User: Which surface of the target does this nanobody cover? The target is a DUF732 domain-containing protein from a Mycobacterium species, possibly just one domain of it.

Target: MRTYVAILGYIMVGFTLAFHGAPTAQADEDSFVRSVQSLGFPQAPTNLKSIAQSACYYVKLNRDPDEVLGRIIRMTRAEPEQGRQFFRLAVDEFCPEFHGVAG

Starting nanobody: QVQLVESGGGLAQAGGSLRLSCAASGRTSSIYSMAWFRQPPGKEREFVAAGIWSRGSTYYADSVKGRFTISRDNAKNTVYLQMNSLKPEDTAVYYCAALLESGSGSSPYDFYWGQGTQVTVSS

Predicted starting complex, target first:
């Protein structure tokens, strides 16, 4: 279908199917899941998103970032540096106004 | 800025084996980890295995533990997925992925995909 971009001379349509042009918030969350799985977090996507959102909840309550990191490590059984990388990605996805809080 | 090329896919019988390869080229010095994902017919892409480049740690989805092994060669630019005891439910397009340390300030990592290779396991 050649009409989506350039055909101005037709009194026709572009109907329809141009649905795939823009990324969505769901696509960003899926990118977060793939990144943390590649860091060595093989848990289910809903579990990983829940842990990340919980971390942001405590960050917004001004909890000590080292305490939040410790919670992530316990919930995922991660190594300390691995858990910090998770924390950085979680903040950047779910509470980016706190960028840098995870160290 | 990294290119990933998979190979080794094909047809296998249940109980059989296949070995997938993924060669990385480009800015390979920035690679933090390499991973395998798969997309079964009619399903969303799912995690299979990952290896951390700097320390050799490996991680697996529960569905493949004990059957699949991720490894890499001494050149450190190629990752493998050894797939043993194959089942029909392992049928999928298998994707290699790389997580690179980012130079940007917005995210610490960039994510790159290969084009995928088909694995078909018949009953």
């Amino acid at each position: 279908m050649r009409t989506y971009v350039a055909i101005l001379g037709y009194i026709m349509v572009g109907f329809t199917l141009a649905f795939h042009g823009a990324p969505t918030a769901q696509a960003d969350e899926d990118s977060f899941v793939r990144s943390v799985q590649s860091l060595g977090f093989p848990q289910a996507p809903t579990n990983l998103k829940s842990i990340a959102q919980s971390a942001c909840y405590y960050v917004k309550l001004n909890r000590d970032p080292d305490e939040v990191l410790g919670r992530i490590i316990r919930m995922t059984r991660a190594e300390p540096e691995q858990g910090r990388q998770f924390f950085r990605l979680a903040v950047d996805e779910f509470c980016p106004e706190f960028h840098g809080v995870a160290g | 800025q990294v290119q990933l090329v998979e190979s080794g896919g094909g047809l296998a019988q249940a109980g059989g084996s296949l070995r997938l390869s993924c060669a990385a080229s480009g800015r390979t010095s920035s690679i933090y980890s390499m991973a395998w994902f798969r997309q079964p017919p009619g399903k969303e892409r799912e995690f299979v295995a990952a290896g951390i480049w700097s320390r050799g740690s490996t991680y697996y989805a529960d569905s493949v533990k004990g059957r699949f092994t991720i490894s890499r060669d001494n050149a450190k630019n190629t990752v493998y997925l050894q797939m043993n005891s194959l089942k029909p439910e392992d049928t999928a397009v298998y994707y290699c992925a790389a997580l690179l340390e980012s130079g940007s300030g917005s995210s610490p990592y960039d994510f790159y995909w290969g084009q995928g290779t088909q694995v078909t396991v018949s009953s």

Advisor: It covers two helical stretches of the target, one carrying R34, S35, Q37, S38 and L39, the other Q82, Q85 and L89, plus the loop at G40. All three CDRs and some framework residues take part. Numbering is sequential along each chain and follows no antibody scheme. Every structure and effect here is computed, not measured.

User: Each trial makes substitutions in the reference, the best binder so far. What would you expect F111Y to do to binding?

Advisor: Probably weaken it. F111 in CDR3 lies against target R34 and S35, whereas the tyrosine variant has no reliable pose. The added hydroxyl may not fit there.

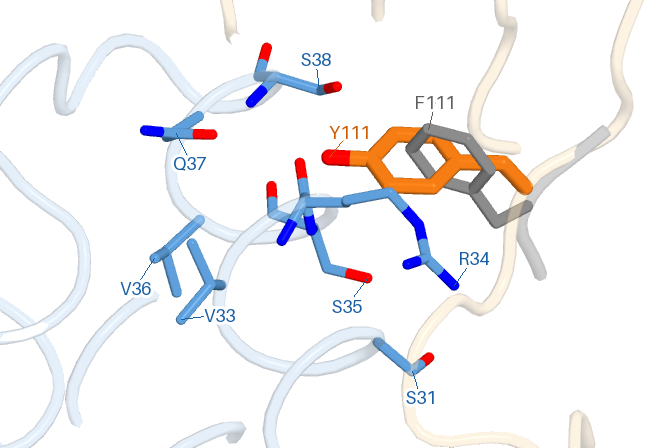
F111Y overlaid on the earlier pose near target R34 and S35, with the old side chain gray, the new one orange and target residues blue. These views use one predicted model apiece and draw its polar contacts as dashes; the text goes by what most predictions agree on, which may be fewer bonds.

User: What happens to binding with Y32H?

Advisor: It likely goes up, and this becomes the reference. Y32 in CDR1 touches target L39 and Q85 and hydrogen-bonds to Q85; histidine keeps only the L39 contact. Lost contacts do not explain a gain, though a smaller ring may sit more easily.

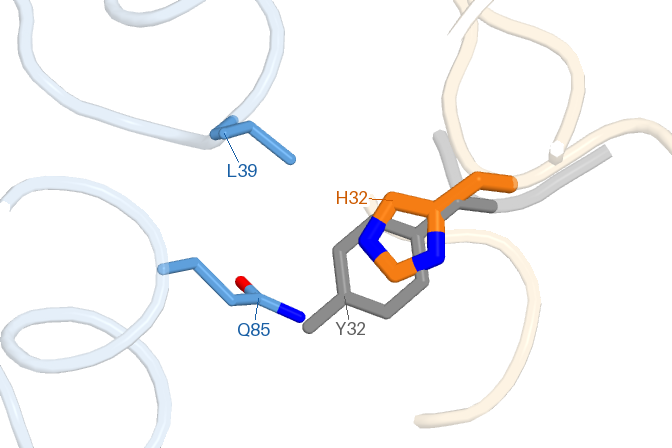
Y32H beside target L39 and Q85.

User: Is Y109L an upgrade?

Advisor: No, it is predicted to be a large downgrade. Y109 in CDR3 rests on target L39 and L89 and hydrogen-bonds to Q85. Leucine cannot make that bond, and in this background no dependable pose emerges.

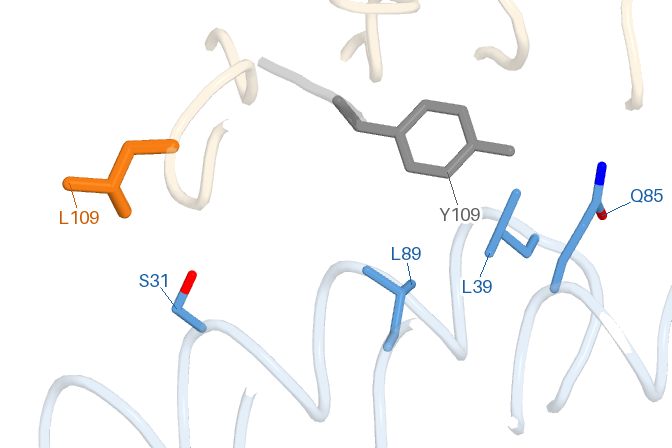
Y109L overlaid on the earlier pose near target L39, Q85 and L89.

User: Is F111L beneficial, detrimental or neutral?

Advisor: Strongly beneficial in the prediction, so it is carried forward. Like phenylalanine, leucine lies against target R34, and the backbone of framework R45 gains a hydrogen bond to that arginine. The smaller side chain may let the framework settle closer.

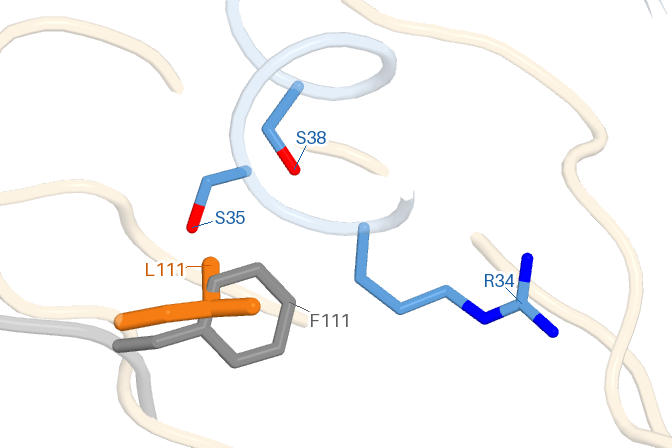
F111L beside target R34, S35 and S38.

User: Up, down or flat for R55I with L111W?

Advisor: Predicted binding is sharply down, with no trustworthy pose. Isoleucine cannot form the salt bridge between R55 in CDR2 and target E79, and tryptophan may crowd target R34 where L111 fits. Either could be responsible.

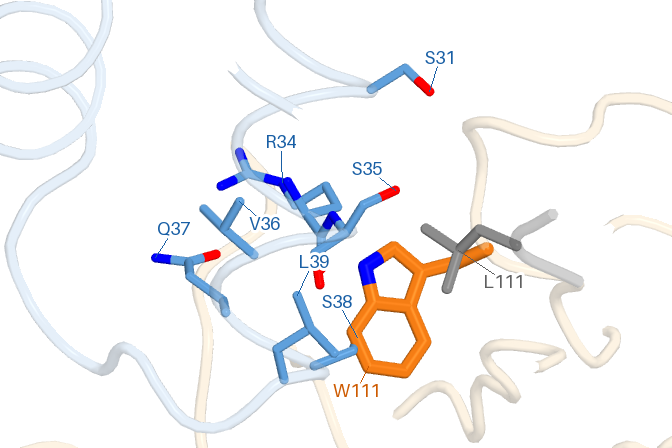
L111W overlaid on the earlier pose near target R34, S35 and S38.

User: How does Y59T affect the bound state?

Advisor: It is predicted to be greatly destabilised, and the pose becomes uncertain. Y59 in CDR2 covers target G40 and hydrogen-bonds to Q82. Threonine also has a hydroxyl, but is probably too short to do both jobs.

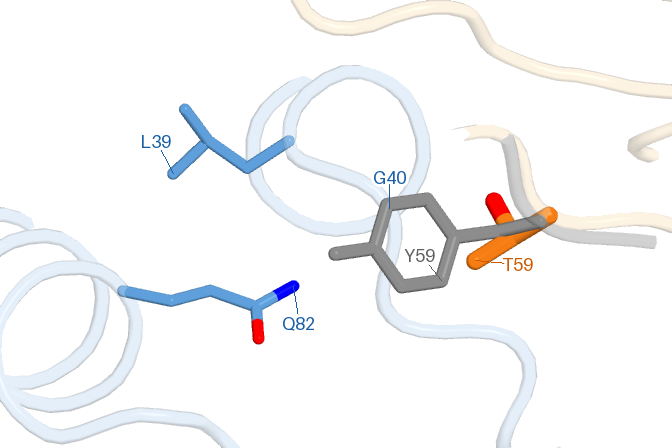
Y59T beside target G40 and Q82.

User: What would you expect from Y109T?

Advisor: Probably much weaker binding. Tyrosine spans target L39, Q85 and L89 and hydrogen-bonds to Q85, while threonine only grazes target S35 and L89. Binder P108 picks up target L39, but this apparently cannot replace the lost nonpolar bulk.

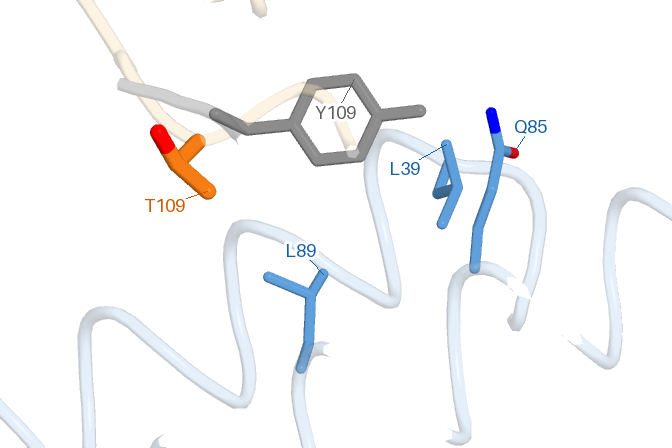
Y109T beside target L39, Q85 and L89.

User: What happens with S33L?

Advisor: Binding likely falls a long way. S33 in CDR1 hydrogen-bonds to the backbone of target S38. Leucine has no hydroxyl and needs more room, which may be why the model cannot place the binder convincingly.

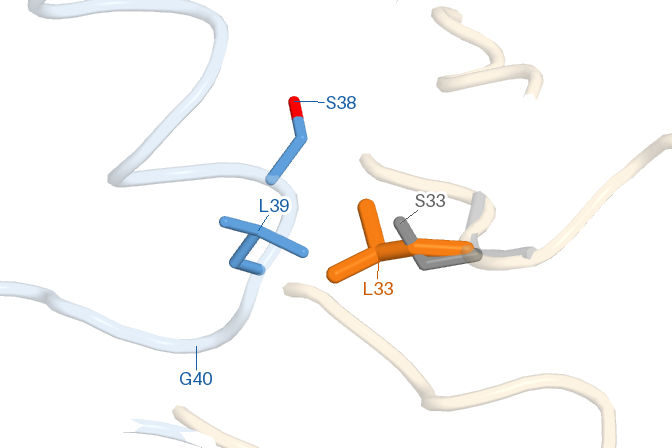
S33L overlaid on the earlier pose near target S38 and L39.

User: Is A50W with Y59N an upgrade?

Advisor: No, a large predicted downgrade, without a reliable pose. A50 in CDR2 sits against target S38, where tryptophan may clash, and asparagine removes the ring that covers target G40 and reaches Q82. The two effects cannot be separated.

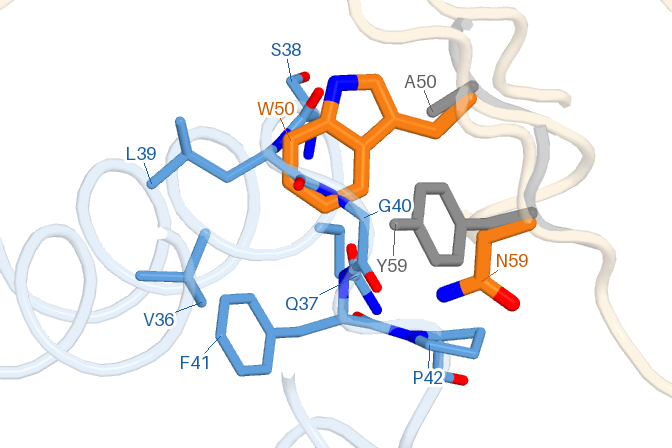
A50W and Y59N overlaid on the earlier pose near target S38, L39 and G40.

User: Which label fits H32F?

Advisor: Detrimental, by the prediction. Histidine only brushes target L39 and Q85 in this reference, while phenylalanine presses against both. As with tyrosine, more contact from a larger ring brings no benefit, and the contacts do not show why.

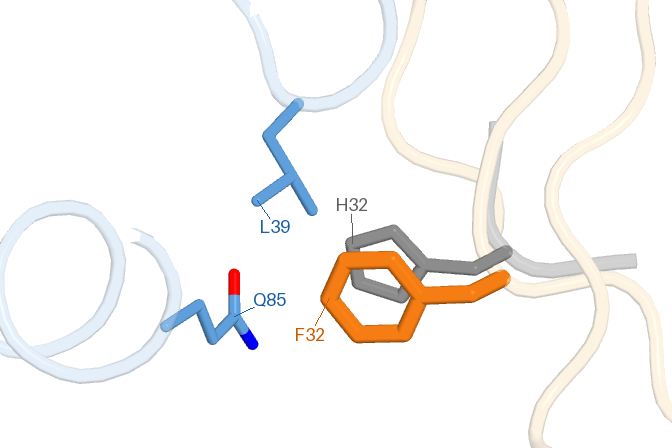
H32F beside target L39 and Q85.

User: Up, down or flat for A35Q?

Advisor: Far down in the model, with no settled pose. Binder A35 in CDR1 meets target S38 with just a methyl group, and there is probably no space for glutamine.

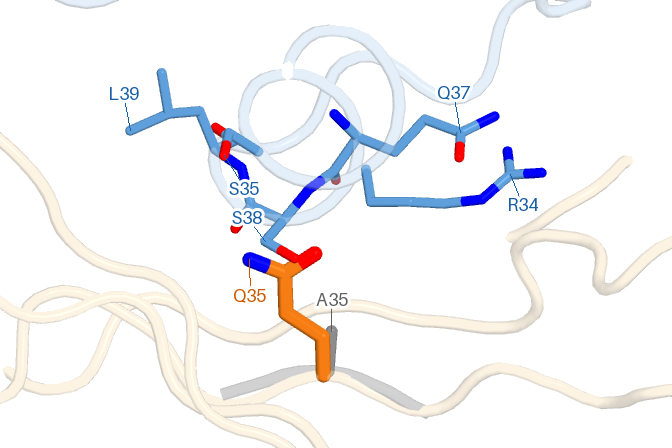
A35Q overlaid on the earlier pose near target Q37 and S38.

User: What does A50N do to the bound state?

Advisor: It is predicted to destabilise it severely, leaving the pose unresolved. Alanine fits against target S38; asparagine probably crowds that spot and buries an amide without suitable partners.

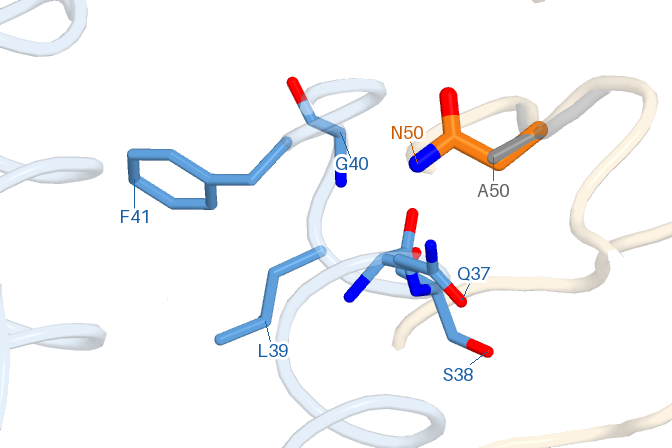
A50N overlaid on the earlier pose near target Q37, S38 and G40.

User: What would you expect from I52D with L100A?

Advisor: Probably a large loss of binding, and no credible pose appears. I52 in CDR2 lies on target L39, a poor neighbour for a charged aspartate. L100 in CDR3 has no consistent target contact but could support its loop, so neither substitution takes the blame alone.

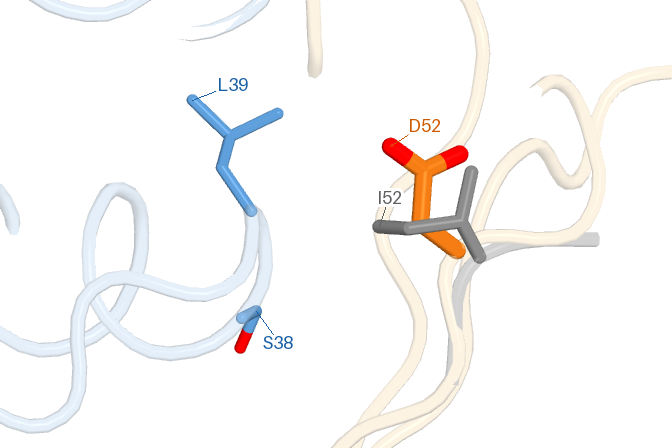
I52D overlaid on the earlier pose near target S38 and L39.

User: What happens with R55S and Y109L together?

Advisor: Binding likely goes up, and both enter the reference. The pose shifts. Binder S55 hydrogen-bonds to target E79 in place of the salt bridge, and L109 lies against target Q85, R88 and L89, giving up L39 and the Q85 hydrogen bond. Binder H32 now contacts target Q85, and S33 gains a hydrogen bond to target S38 and contact with L39. Binder F47 leaves target P42, and binder L99 leaves target S38.

Y109L alone fares badly in the earlier background, which lacks both F111L and R55S. Its effect seems to depend on context, and neither member of this pair can claim the gain.

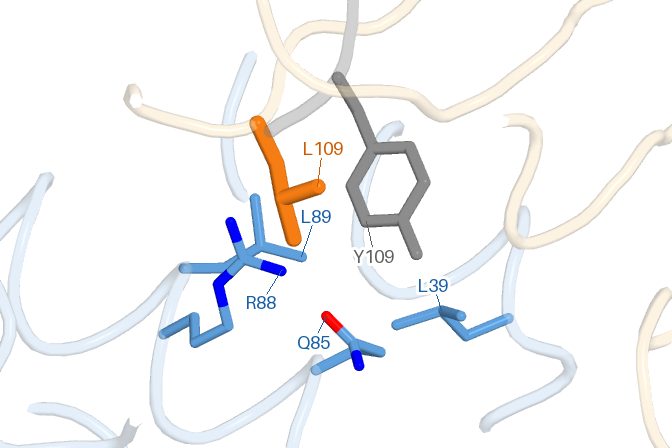
Y109L beside target L39, Q85, R88 and L89.

User: Is going back with H32Y an upgrade?

Advisor: No, it is a large predicted downgrade. Tyrosine adds target L39 to histidine's Q85 contact, but the pose moves. Binder F47, L99 and L109 regain their older contacts, while S33 loses its new ones and S55 its bond to target E79. The larger ring may push the binder out of the better arrangement.

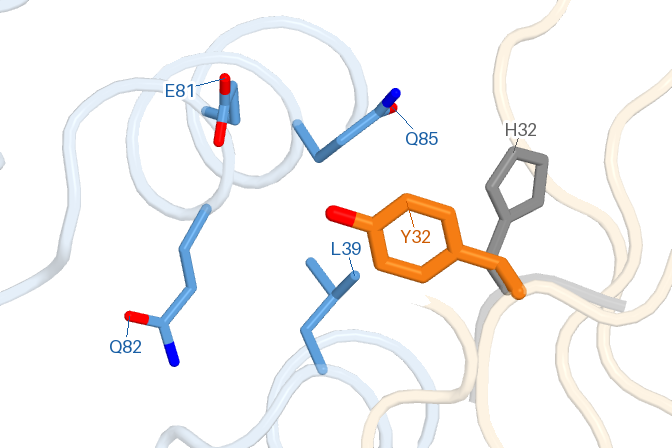
H32Y beside target L39 and Q85, with the old binder overlaid on the new pose.

User: Which label fits A50H with P108H?

Advisor: Strongly detrimental in the model, which finds no dependable pose. One histidine may crowd target S38. The other replaces a proline that rests on target D92 and H99 and may stiffen CDR3. Their separate shares are unknown.

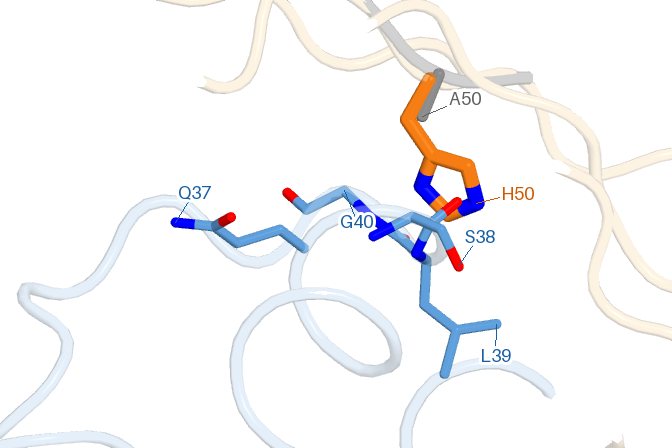
A50H overlaid on the earlier pose near target Q37, S38 and G40.

User: Up, down or flat for S106A?

Advisor: Predicted binding is steeply down. The backbone of S106 in CDR3 hydrogen-bonds to target H99, which alanine hardly reaches. The pose shifts: binder L99 returns to target S38, but S33 loses its added contacts and S55 its bond to target E79. Alanine has the same backbone, so the serine hydroxyl may act indirectly by shaping the loop.

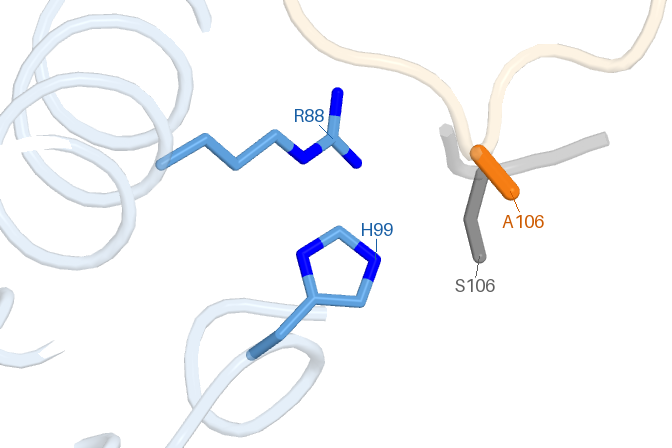
S106A beside target R88 and H99.

User: How does A50V affect the bound state?

Advisor: It is predicted to be much less stable. Valine still meets target S38, but the binder moves. Its F47 and Y59 pick up target P42, H32 trades target Q85 for L39, and S33 loses its added contacts. Even slight extra bulk seems too much here.

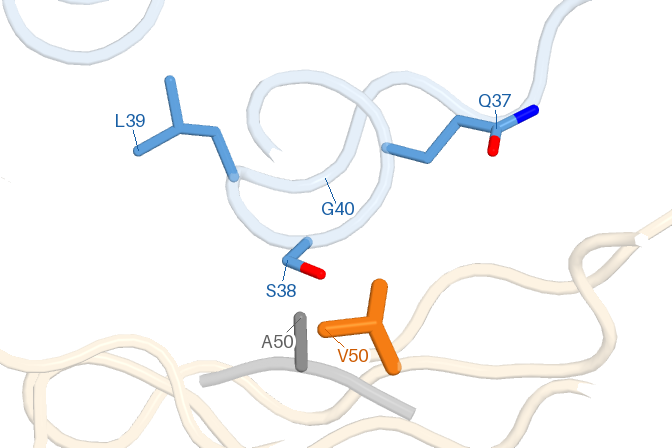
A50V beside target Q37, S38 and G40.

User: What would you expect I52L to do?

Advisor: Probably strengthen binding, and it is kept. Leucine preserves the contact with target L39 and adds Q82, although binder S33 loses a hydrogen bond to target S38. Branching farther from the backbone may let the same nonpolar volume reach both helices.

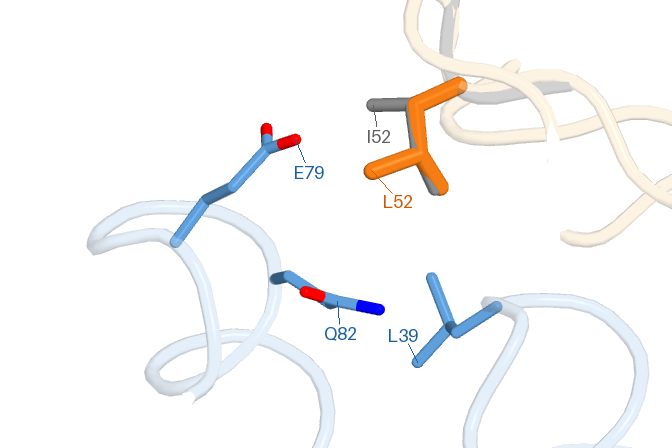
I52L beside target L39, E79 and Q82.

User: Which design is best overall?

Advisor: The one carrying Y32H, I52L, R55S, Y109L and F111L. It is predicted to bind far better than the start, with a confidently modelled interface.

Final nanobody: QVQLVESGGGLAQAGGSLRLSCAASGRTSSIHSMAWFRQPPGKEREFVAAGLWSSGSTYYADSVKGRFTISRDNAKNTVYLQMNSLKPEDTAVYYCAALLESGSGSSPLDLYWGQGTQVTVSS

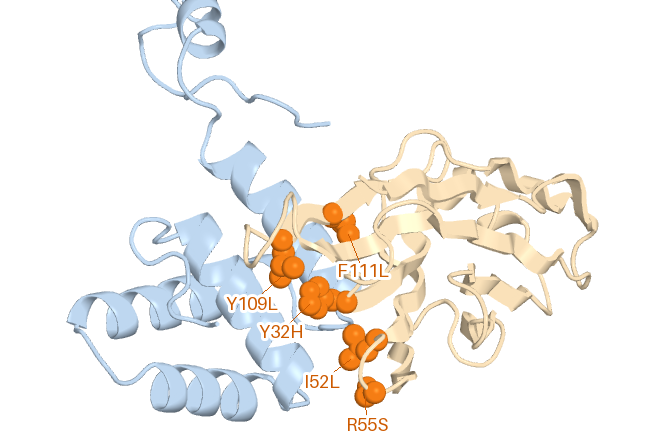
The final complex, with the target pale blue, the binder pale orange and side chains that differ from the start as orange spheres.

User: What does this target want from a binder?

Advisor: The predictions favor small side chains around target S38: alanine at binder positions 35 and 50, and serine at 33 to bond with the target backbone. They favor leucine at 52 against target L39 and Q82, leucine at 111 against target R34, and histidine at 32 beside target Q85. Binder Y59 supplies a long polar reach across target G40 to Q82 and E79.

Leucine at 109 suits target Q85, R88 and L89, but is favored only alongside binder S55 and L111. Binder S106 and P108 hold CDR3 against target H99. In the final model, binder S55 and S57 also bond to target E79 and binder E101 forms a salt bridge with target R88, though no trial isolates these roles.

The predictions argue against added bulk at binder positions 33, 35 and 50, larger rings at 32, aromatics at 111, threonine at 59 or 109, and alanine at 106. Close fit appears to matter more here than extra contact.